# Redesigning a minibinder for an amoebal EF-hand protein

The starting design is a 94-residue minibinder with three helices. Its target is an EF-hand calcium-binding domain containing protein from Entamoeba histolytica, possibly just one domain of the full protein.

Target sequence: MIDTEQLITAVFNELDEEHTGYIDISEYYAGLCQFVPEASFDAAKALFKISDIQKNNRIDLKQFTELVHFYVKNQDDEDEYSILFKKCSSNGFVQIEQVHQMFIAINNKLTKERIDEVCKECHKEQEDKLNYQEYMSCASKVRYETHMEEYEE

Starting binder sequence: QLDDLNLKDELKALDEEIDDKTKALRIFARFMKKADSAANDNNQNPSPSEAFQSFQRSEHLQQKFKFFAKQIRIARLKKEHLKKKLKKLKDKHQ

This is the structural model for those sequences.
Amino acid sequence: MIDTEQLITAVFNELDEEHTGYIDISEYYAGLCQFVPEASFDAAKALFKISDIQKNNRIDLKQFTELVHFYVKNQDDEDEYSILFKKCSSNGFVQIEQVHQMFIAINNKLTKERIDEVCKECHKEQEDKLNYQEYMSCASKVRYETHMEEYEE
Amino acid sequence: QLDDLNLKDELKALDEEIDDKTKALRIFARFMKKADSAANDNNQNPSPSEAFQSFQRSEHLQQKFKFFAKQIRIARLKKEHLKKKLKKLKDKHQ
């Protein structure tokens, strides 16, 4: 019988061919799909970018293990904005500064200024943080801005 | 000037997407090849990695591979379109 932690470690070591102790986003996603075949690349990428605090395009075994466990517990949530809220929220809220990082992790064309504009348009109970409904309302507005720009004809 | 900057930013985003997905696609192919080899092997005492990959052999993984390959082709076409658009803007400024 194979222990889940042993299996995660075996997958990580197979991905980390050069034995650096780290894997990049592509290796992470391919490894994650061994445990969660239905994993969305966009959701997985957003989680990776939030976890990659130093922005080195790499995570270690501890971070990989945590992301696998987190995604397995939340795999029924197909919405990348919703899964990021679950990862980042504290006591049912996310701070405006977190929203910047979360939205940009999904769509790196967004600016902090545009996110602030959208958040000002959303009804908020408190000035500096959003609950789930407020967050998802803002996410809905920026989601259509993640489309590729229209082609000129 | 702002239009040129936006196009360059979009090209960088597409390059990153293509690179990330292309590398993941190669890793998917490697895992699928290992799963095929394990299925043809009569070894009843596989290593943890071999057992895991045999377990993951599924139609869903093959469908994700094909979908990912299609997304890469679409991203490359969008990249070529944006390159032509940027060249037209540069030609107007002669």

The binder's first helix makes most of the contacts. Its K21, I27, F28 and F31 lie along a largely nonpolar stretch of the target that includes L15, Y29, A30, C33 and F41, while its E10, D20, R30 and K34 form salt bridges with the target's K109, K45, E17 and E14, respectively. The second helix sets F52 against the target's L7 and V11, and the third runs past the target's loop from P37 to A39.

However plausible they look, all structures and binding effects here are predictions, not measurements. Each variant is built on the running best and compared with it, and every replacement is in the binder.

## 1. K21L

The binder's K21, in the first helix, rests against the target's F41. Basically, K21L pushes predicted binding upward, and the variant becomes the running best.

Leucine keeps the contact with F41 and adds the target's Y29. Nearby, the binder's F68 trades the target's F41 for C33. A pair of aromatic rings probably suits a branched hydrocarbon better than a lysine, whose charged tip prefers water.

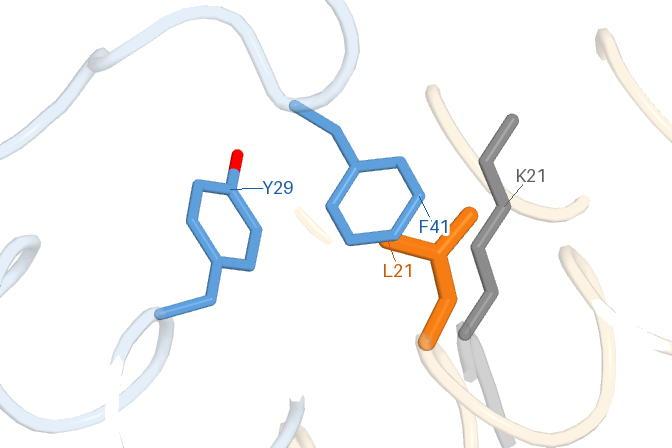
K21L beside the target's Y29 and F41, with the old side chain gray, the new one orange and target residues blue. Throughout, dashed lines are the polar contacts of just the one model drawn; the text follows the consensus of the predictions, so the two can differ.

## 2. R30M, F31V and F52W

In the first helix, R30 forms a salt bridge with the target's E17, and F31 touches the target's E14, L15 and Q34. In the second, F52 lies against the target's L7 and V11. The three replacements appear to impair predicted binding severely, and they are discarded.

No reliable arrangement of the complex emerges, so there are no new contacts to inspect. Methionine cannot make the salt bridge, and valine fills much less space than phenylalanine. Either could matter, but this variant cannot separate the causes.

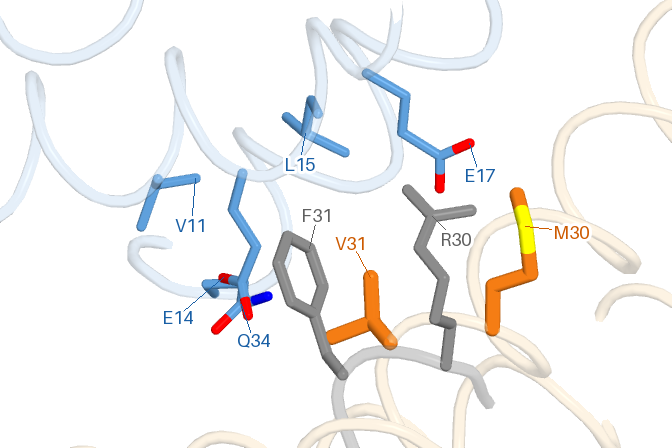
F31V and R30M with the target's V11, E14, L15, E17 and Q34.

## 3. A24Y and F68R

The first helix's A24 sits against the target's S26, and the third helix's F68 against the target's Y29 and C33. With A24Y and F68R, the modelled complex seems far more loosely bound, and neither is kept.

Again the binder's placement is uncertain. Tyrosine may be too bulky for the space alanine occupies, and arginine may bring an unwelcome charge to a nonpolar surface.

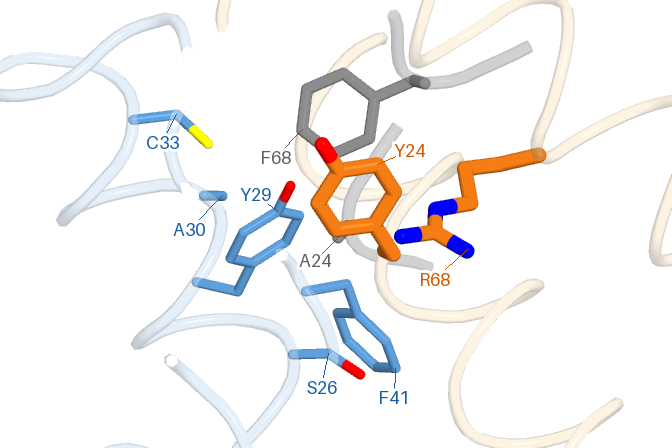
A24Y and F68R near the target's S26, Y29, A30, C33 and F41.

## 4. F52H, K64E and K85F

F52 contacts the target's L7 and V11. Along the third helix, K64 leans on the target's P37, while K85 only grazes the target's E149 and E150. In the prediction, these replacements render the binder much less sticky toward the target, so the running best stands.

The complex has no trustworthy geometry. One possibility is that glutamate at position 64 is repelled by the target's nearby E38, though the other replacements could equally be responsible.

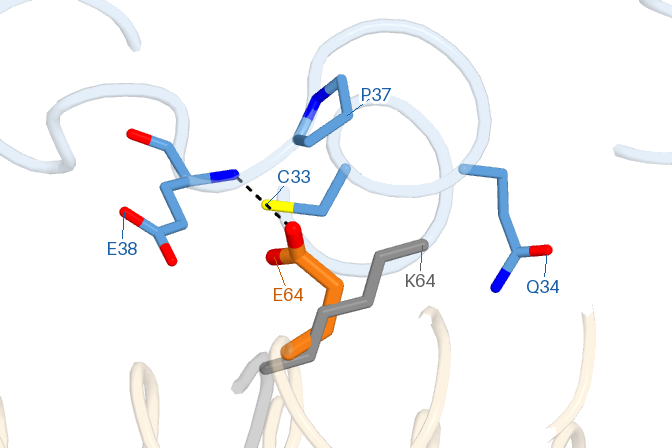
K64E with the target's C33, Q34, P37 and E38.

## 5. P46L, F52A and F67I

P46, in a binder loop, has no lasting contact with the target. F52 touches the target's L7 and V11, and F67, in the third helix, touches the target's E38 and A39. Relative to the running best, computed binding moves neither up nor down, and the variant is set aside.

L46 and A52 make no persistent contacts, and I67 retains only E38. The binder shifts, and its Q71 gains a hydrogen bond to the backbone of the target's A39. Either the ring at position 52 contributes little, or the other changes compensate for its loss.

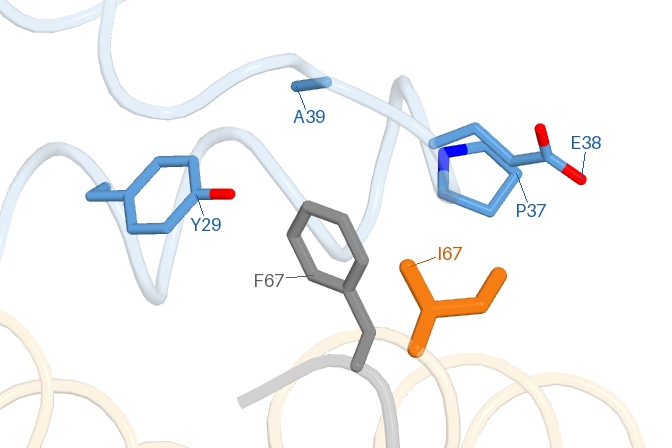
F67I near the target's Y29, P37, E38 and A39.

## 6. D20I

D20, in the first helix, touches the target's I25 and makes a backbone hydrogen bond with the target's S26. Introduced into the binder, D20I gives an improved predicted affinity and is carried forward.

Isoleucine preserves the hydrogen bond and nestles against the target's I25, S26 and F41. The likely benefit is that a hydrocarbon now covers this mostly nonpolar patch, where a carboxylate would be costly to shield from water. Together with L21, it extends the binder's nonpolar face around F41.

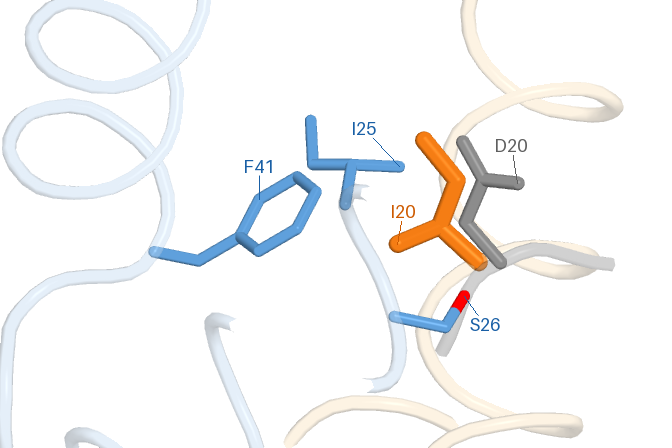
D20I beside the target's I25, S26 and F41.

## 7. S49A

S49, in the second helix, hydrogen-bonds to the target's E14 in the starting design but has no stable contact in the running best. Basically, S49A pushes predicted binding nowhere, and serine stays.

Alanine makes no stable contact either, which suggests that the hydroxyl is dispensable.

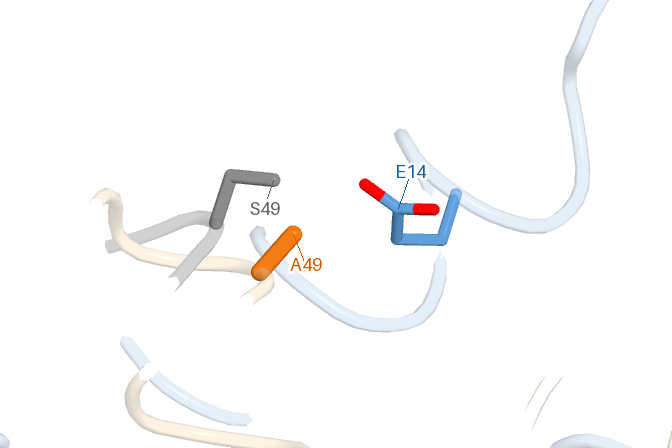
S49A near the target's E14.

## 8. F52W

F52 now rests against the target's V11 and E14. F52W appears to have no effect on modelled binding and is not adopted.

Tryptophan touches only E14, and the binder's F28 loses contact with the target's A30, so the larger ring buys no extra packing. Its tolerance here makes R30M and F31V the likelier sources of trouble in variant 2, although the surrounding design has since changed.

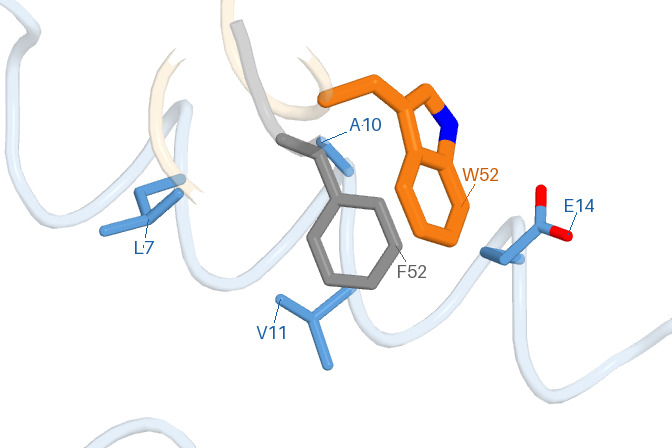
F52W with the target's L7, A10, V11 and E14.

## 9. E17N and F31W

The binder's E17, in the first helix, touches the target's F41 and lies close to another negative charge, the target's D42. F31 contacts the target's L15 and Q34. With E17N and F31W, the predicted complex seems more tightly bound, and this becomes the running best.

N17 keeps F41 and hydrogen-bonds to the target's K45, while W31 adds the target's A30 to its contacts. Elsewhere, the binder's Q71 gains a hydrogen bond to the target's Y29, and R30 loses one to the backbone of the target's E14. A shorter side chain may be better placed for K45, and a broader ring may cover its patch more fully. Neither replacement can claim the gain alone.

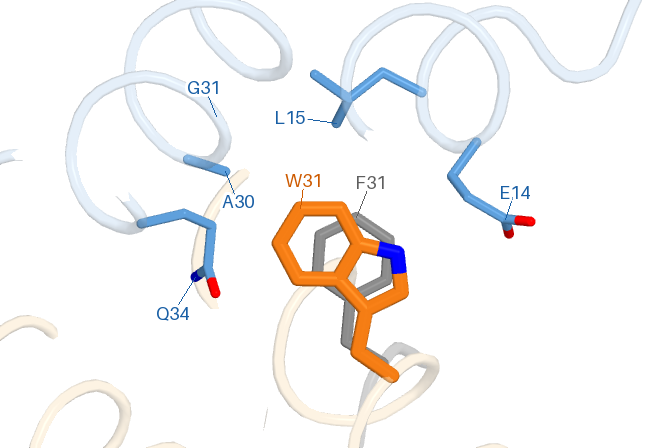
F31W among the target's E14, L15, A30, G31 and Q34.

## 10. N6K

N6, early in the first helix, does not consistently reach the target. N6K renders the modelled binder no more or less sticky, and it is left out.

Lysine finds no regular partner either, presumably because this position stays mostly in solvent.

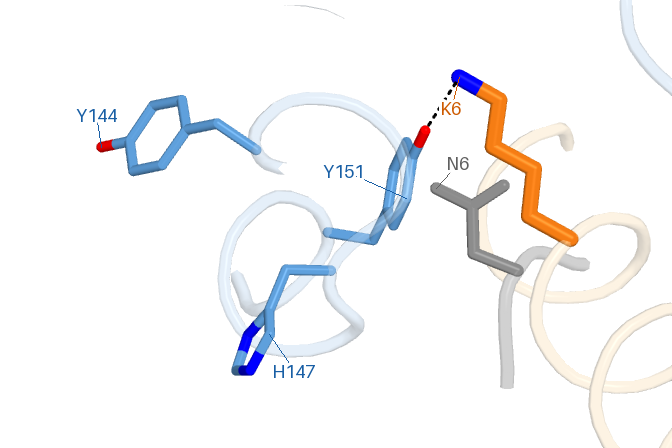
N6K with the target's Y144, H147 and Y151.

## 11. N17D, H60E and K64P

N17 touches the target's F41 and hydrogen-bonds to its K45. In the third helix, H60 now has no persistent contact, while K64 touches and hydrogen-bonds to the target's Q34. Per the model, binding after these replacements moves upward, and all three enter the running best.

D17 stays against F41 and forms a salt bridge with K45. E60 has no steady partner, and P64 rests on the target's P37. The binder's Q63 also reaches P37, and its F28 gains the target's C33. Proline usually disrupts helices, but it is better tolerated near their starts and may help seat this one against the target's loop. The individual contributions are unresolved in this variant.

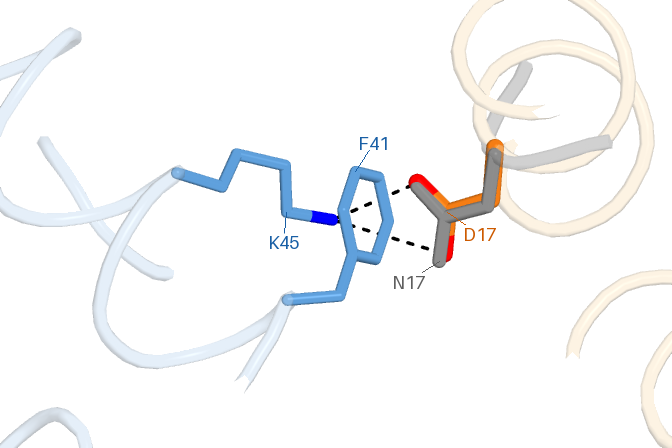
N17D beside the target's F41 and K45.

## 12. I74D

I74, in the third helix, makes no sustained contact with the target. Introduced into the binder, I74D leaves the computed affinity essentially unchanged, and isoleucine is retained.

Aspartate also stays clear of the target, which probably explains why so large a chemical change counts for so little.

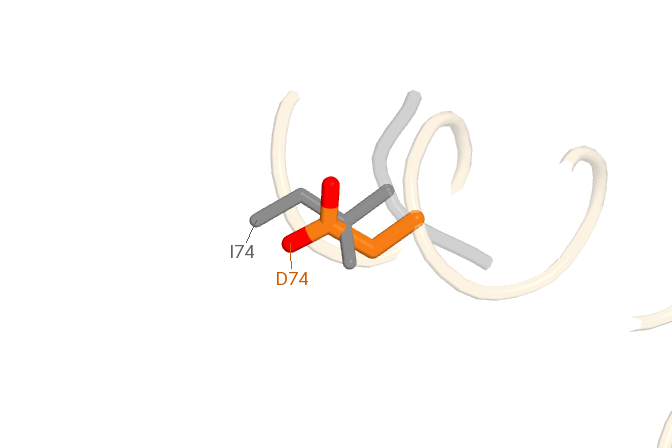
I74D, with no target residue close enough to be drawn.

## 13. D17W

The binder's D17 touches the target's F41 and pairs with the target's K45. Basically, D17W pushes predicted binding steeply downward, and it is rejected.

The binder no longer settles into a dependable position. Tryptophan removes the polar link to K45 and adds considerable bulk. Since glutamate, asparagine and aspartate all fit here, crowding is a reasonable inference: an aromatic neighbor such as F41 does not guarantee room for another ring.

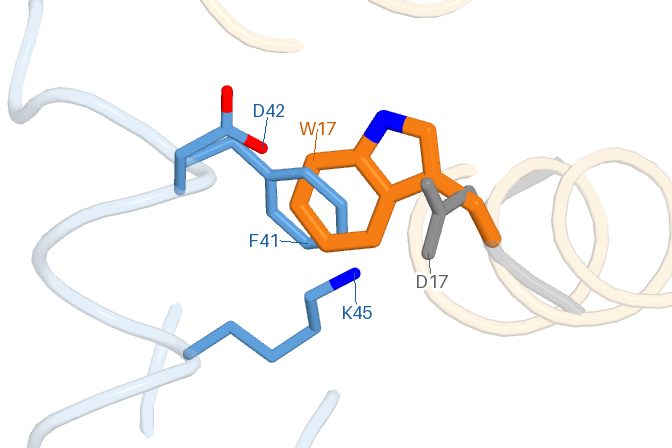
D17W, laid onto the earlier design's pose, with the target's F41, D42 and K45.

## 14. E10N and L21R

E10, in the first helix, now has no regular partner, while L21 contacts the target's Y29 and F41. The pair appears to impair predicted binding greatly and is dropped.

N10 gains a hydrogen bond to the target's K109. R21 keeps F41 but loses Y29, and the binder's Q71 loses its hydrogen bond to that tyrosine too. L21R is the stronger suspect, since it restores a long, charged side chain where variant 1 favors leucine, but E10N cannot be excluded.

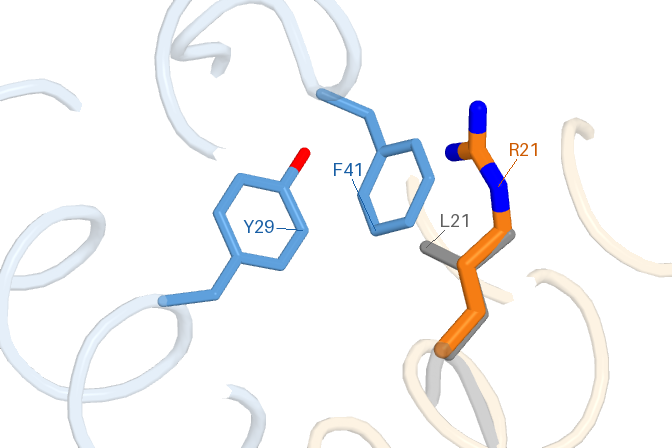
L21R beside the target's Y29 and F41.

## 15. N6K, D17N and K87A

N6 and the third helix's K87 make no lasting target contacts, while D17 touches the target's F41 and forms a salt bridge with its K45. With these replacements, the modelled complex seems just as tightly bound, and the running best is unchanged.

K6 and A87 remain unengaged. N17 keeps F41 and holds K45 through a hydrogen bond, which may be an adequate substitute for the salt bridge.

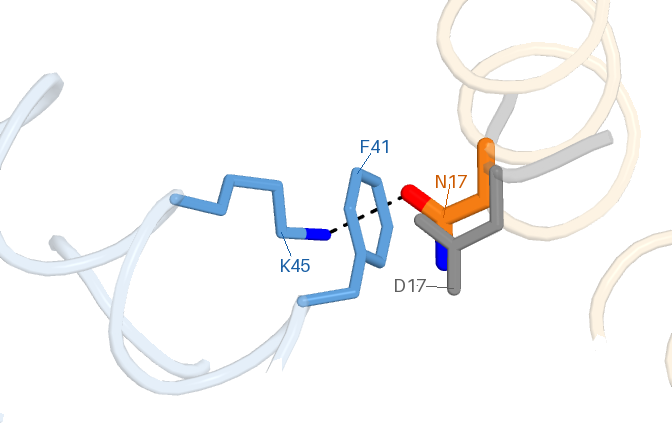
D17N with the target's F41 and K45.

## 16. D17N

Here D17, with its contacts to the target's F41 and K45, is the only residue replaced. D17N renders the binder neither more nor less sticky in the prediction, so aspartate stays.

Asparagine again touches F41 and hydrogen-bonds to K45. A short polar side chain seems to matter more than the negative charge. This also suggests that the gain in variant 11 owes more to H60E, K64P or both than to N17D.

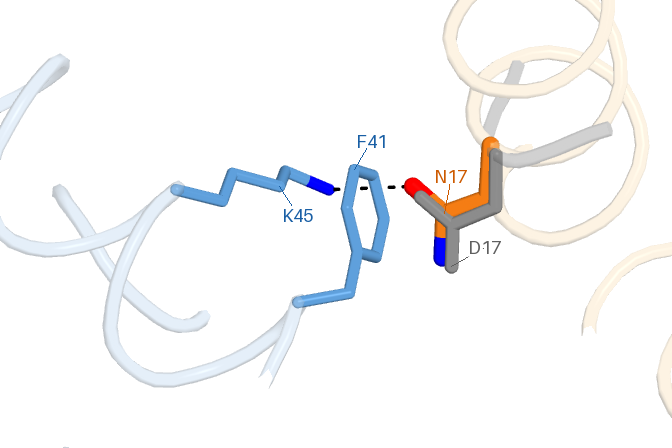
D17N next to the target's F41 and K45.

## 17. D3K

D3, at the start of the first helix, has no consistent target contact. Computed binding after D3K moves neither up nor down, and the replacement is not kept.

Lysine forms no steady contact either, so the reversed charge is probably too exposed to matter.

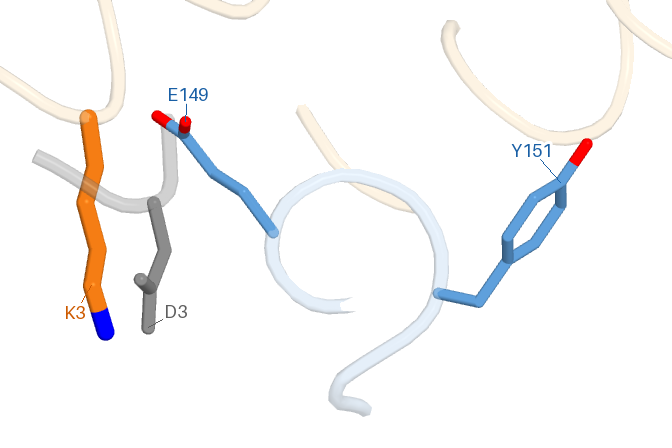
D3K with the target's E149 and Y151.

## 18. D9H, E10D and F52A

In the first helix, D9 touches the target's K109 and E10 has no stable partner. F52 lies against the target's L7, A10 and V11. Introduced together, the replacements conserve the predicted affinity, and they are not adopted.

H9 keeps K109 and hydrogen-bonds to the target's N108, D10 forms a salt bridge with K109, and A52 loses the ring's contacts. Gains and losses may cancel, or these peripheral contacts may simply be worth little.

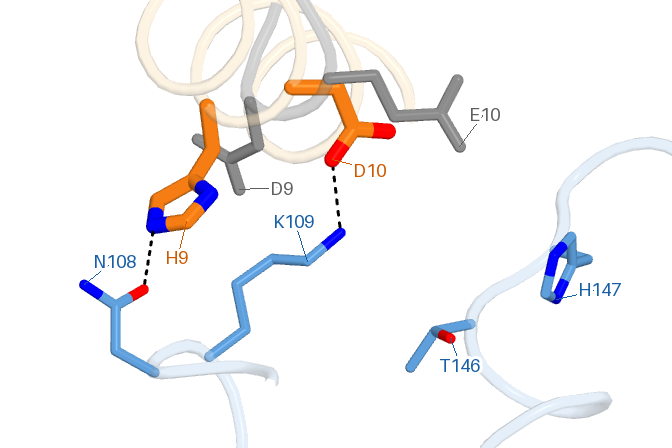
D9H and E10D near the target's N108, K109, T146 and H147.

## The overall best design

The best design is variant 11, which differs from the start by E17D, D20I, K21L, F31W, H60E and K64P. It is predicted to bind far better than the starting design, and its interface is modelled with confidence.

Final binder sequence: QLDDLNLKDELKALDEDIDILTKALRIFARWMKKADSAANDNNQNPSPSEAFQSFQRSEELQQPFKFFAKQIRIARLKKEHLKKKLKKLKDKHQ

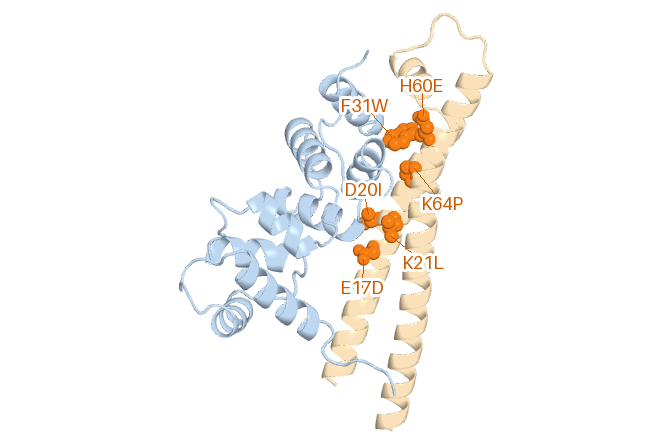
The whole final complex, with the target pale blue, the binder pale orange and side chains that differ from the start as orange spheres.

## What this target wants from a binder

The predictions favor a continuous nonpolar face on the binder's first helix. The clearest evidence is for isoleucine at position 20 and leucine at 21, which cover the target's I25, Y29 and F41. The binder's I27, F28 and a large aromatic at 31 continue that face across the target's L15, A30, C33 and Q34, with F68 joining from the third helix against the target's Y29 and C33.

Polar partners line the edges. Binder position 17 favors aspartate or asparagine facing the target's K45, while the binder's R30 and K34 pair with the target's E17 and E14, and its Q71 hydrogen-bonds to the target's Y29. Proline at 64, against the target's P37, is favored in a combination that includes E60. Binder positions 3, 6, 49 and 74 tolerate the replacements tried, and position 52 accepts alanine or tryptophan despite the contacts its phenylalanine makes.

The predictions argue against great bulk at binder position 17 and charge at 20 or 21. More tentatively, because these were tried only in combinations, they discourage shrinking 31, removing the salt bridge at 30, enlarging 24, and placing glutamate at 64 or arginine at 68.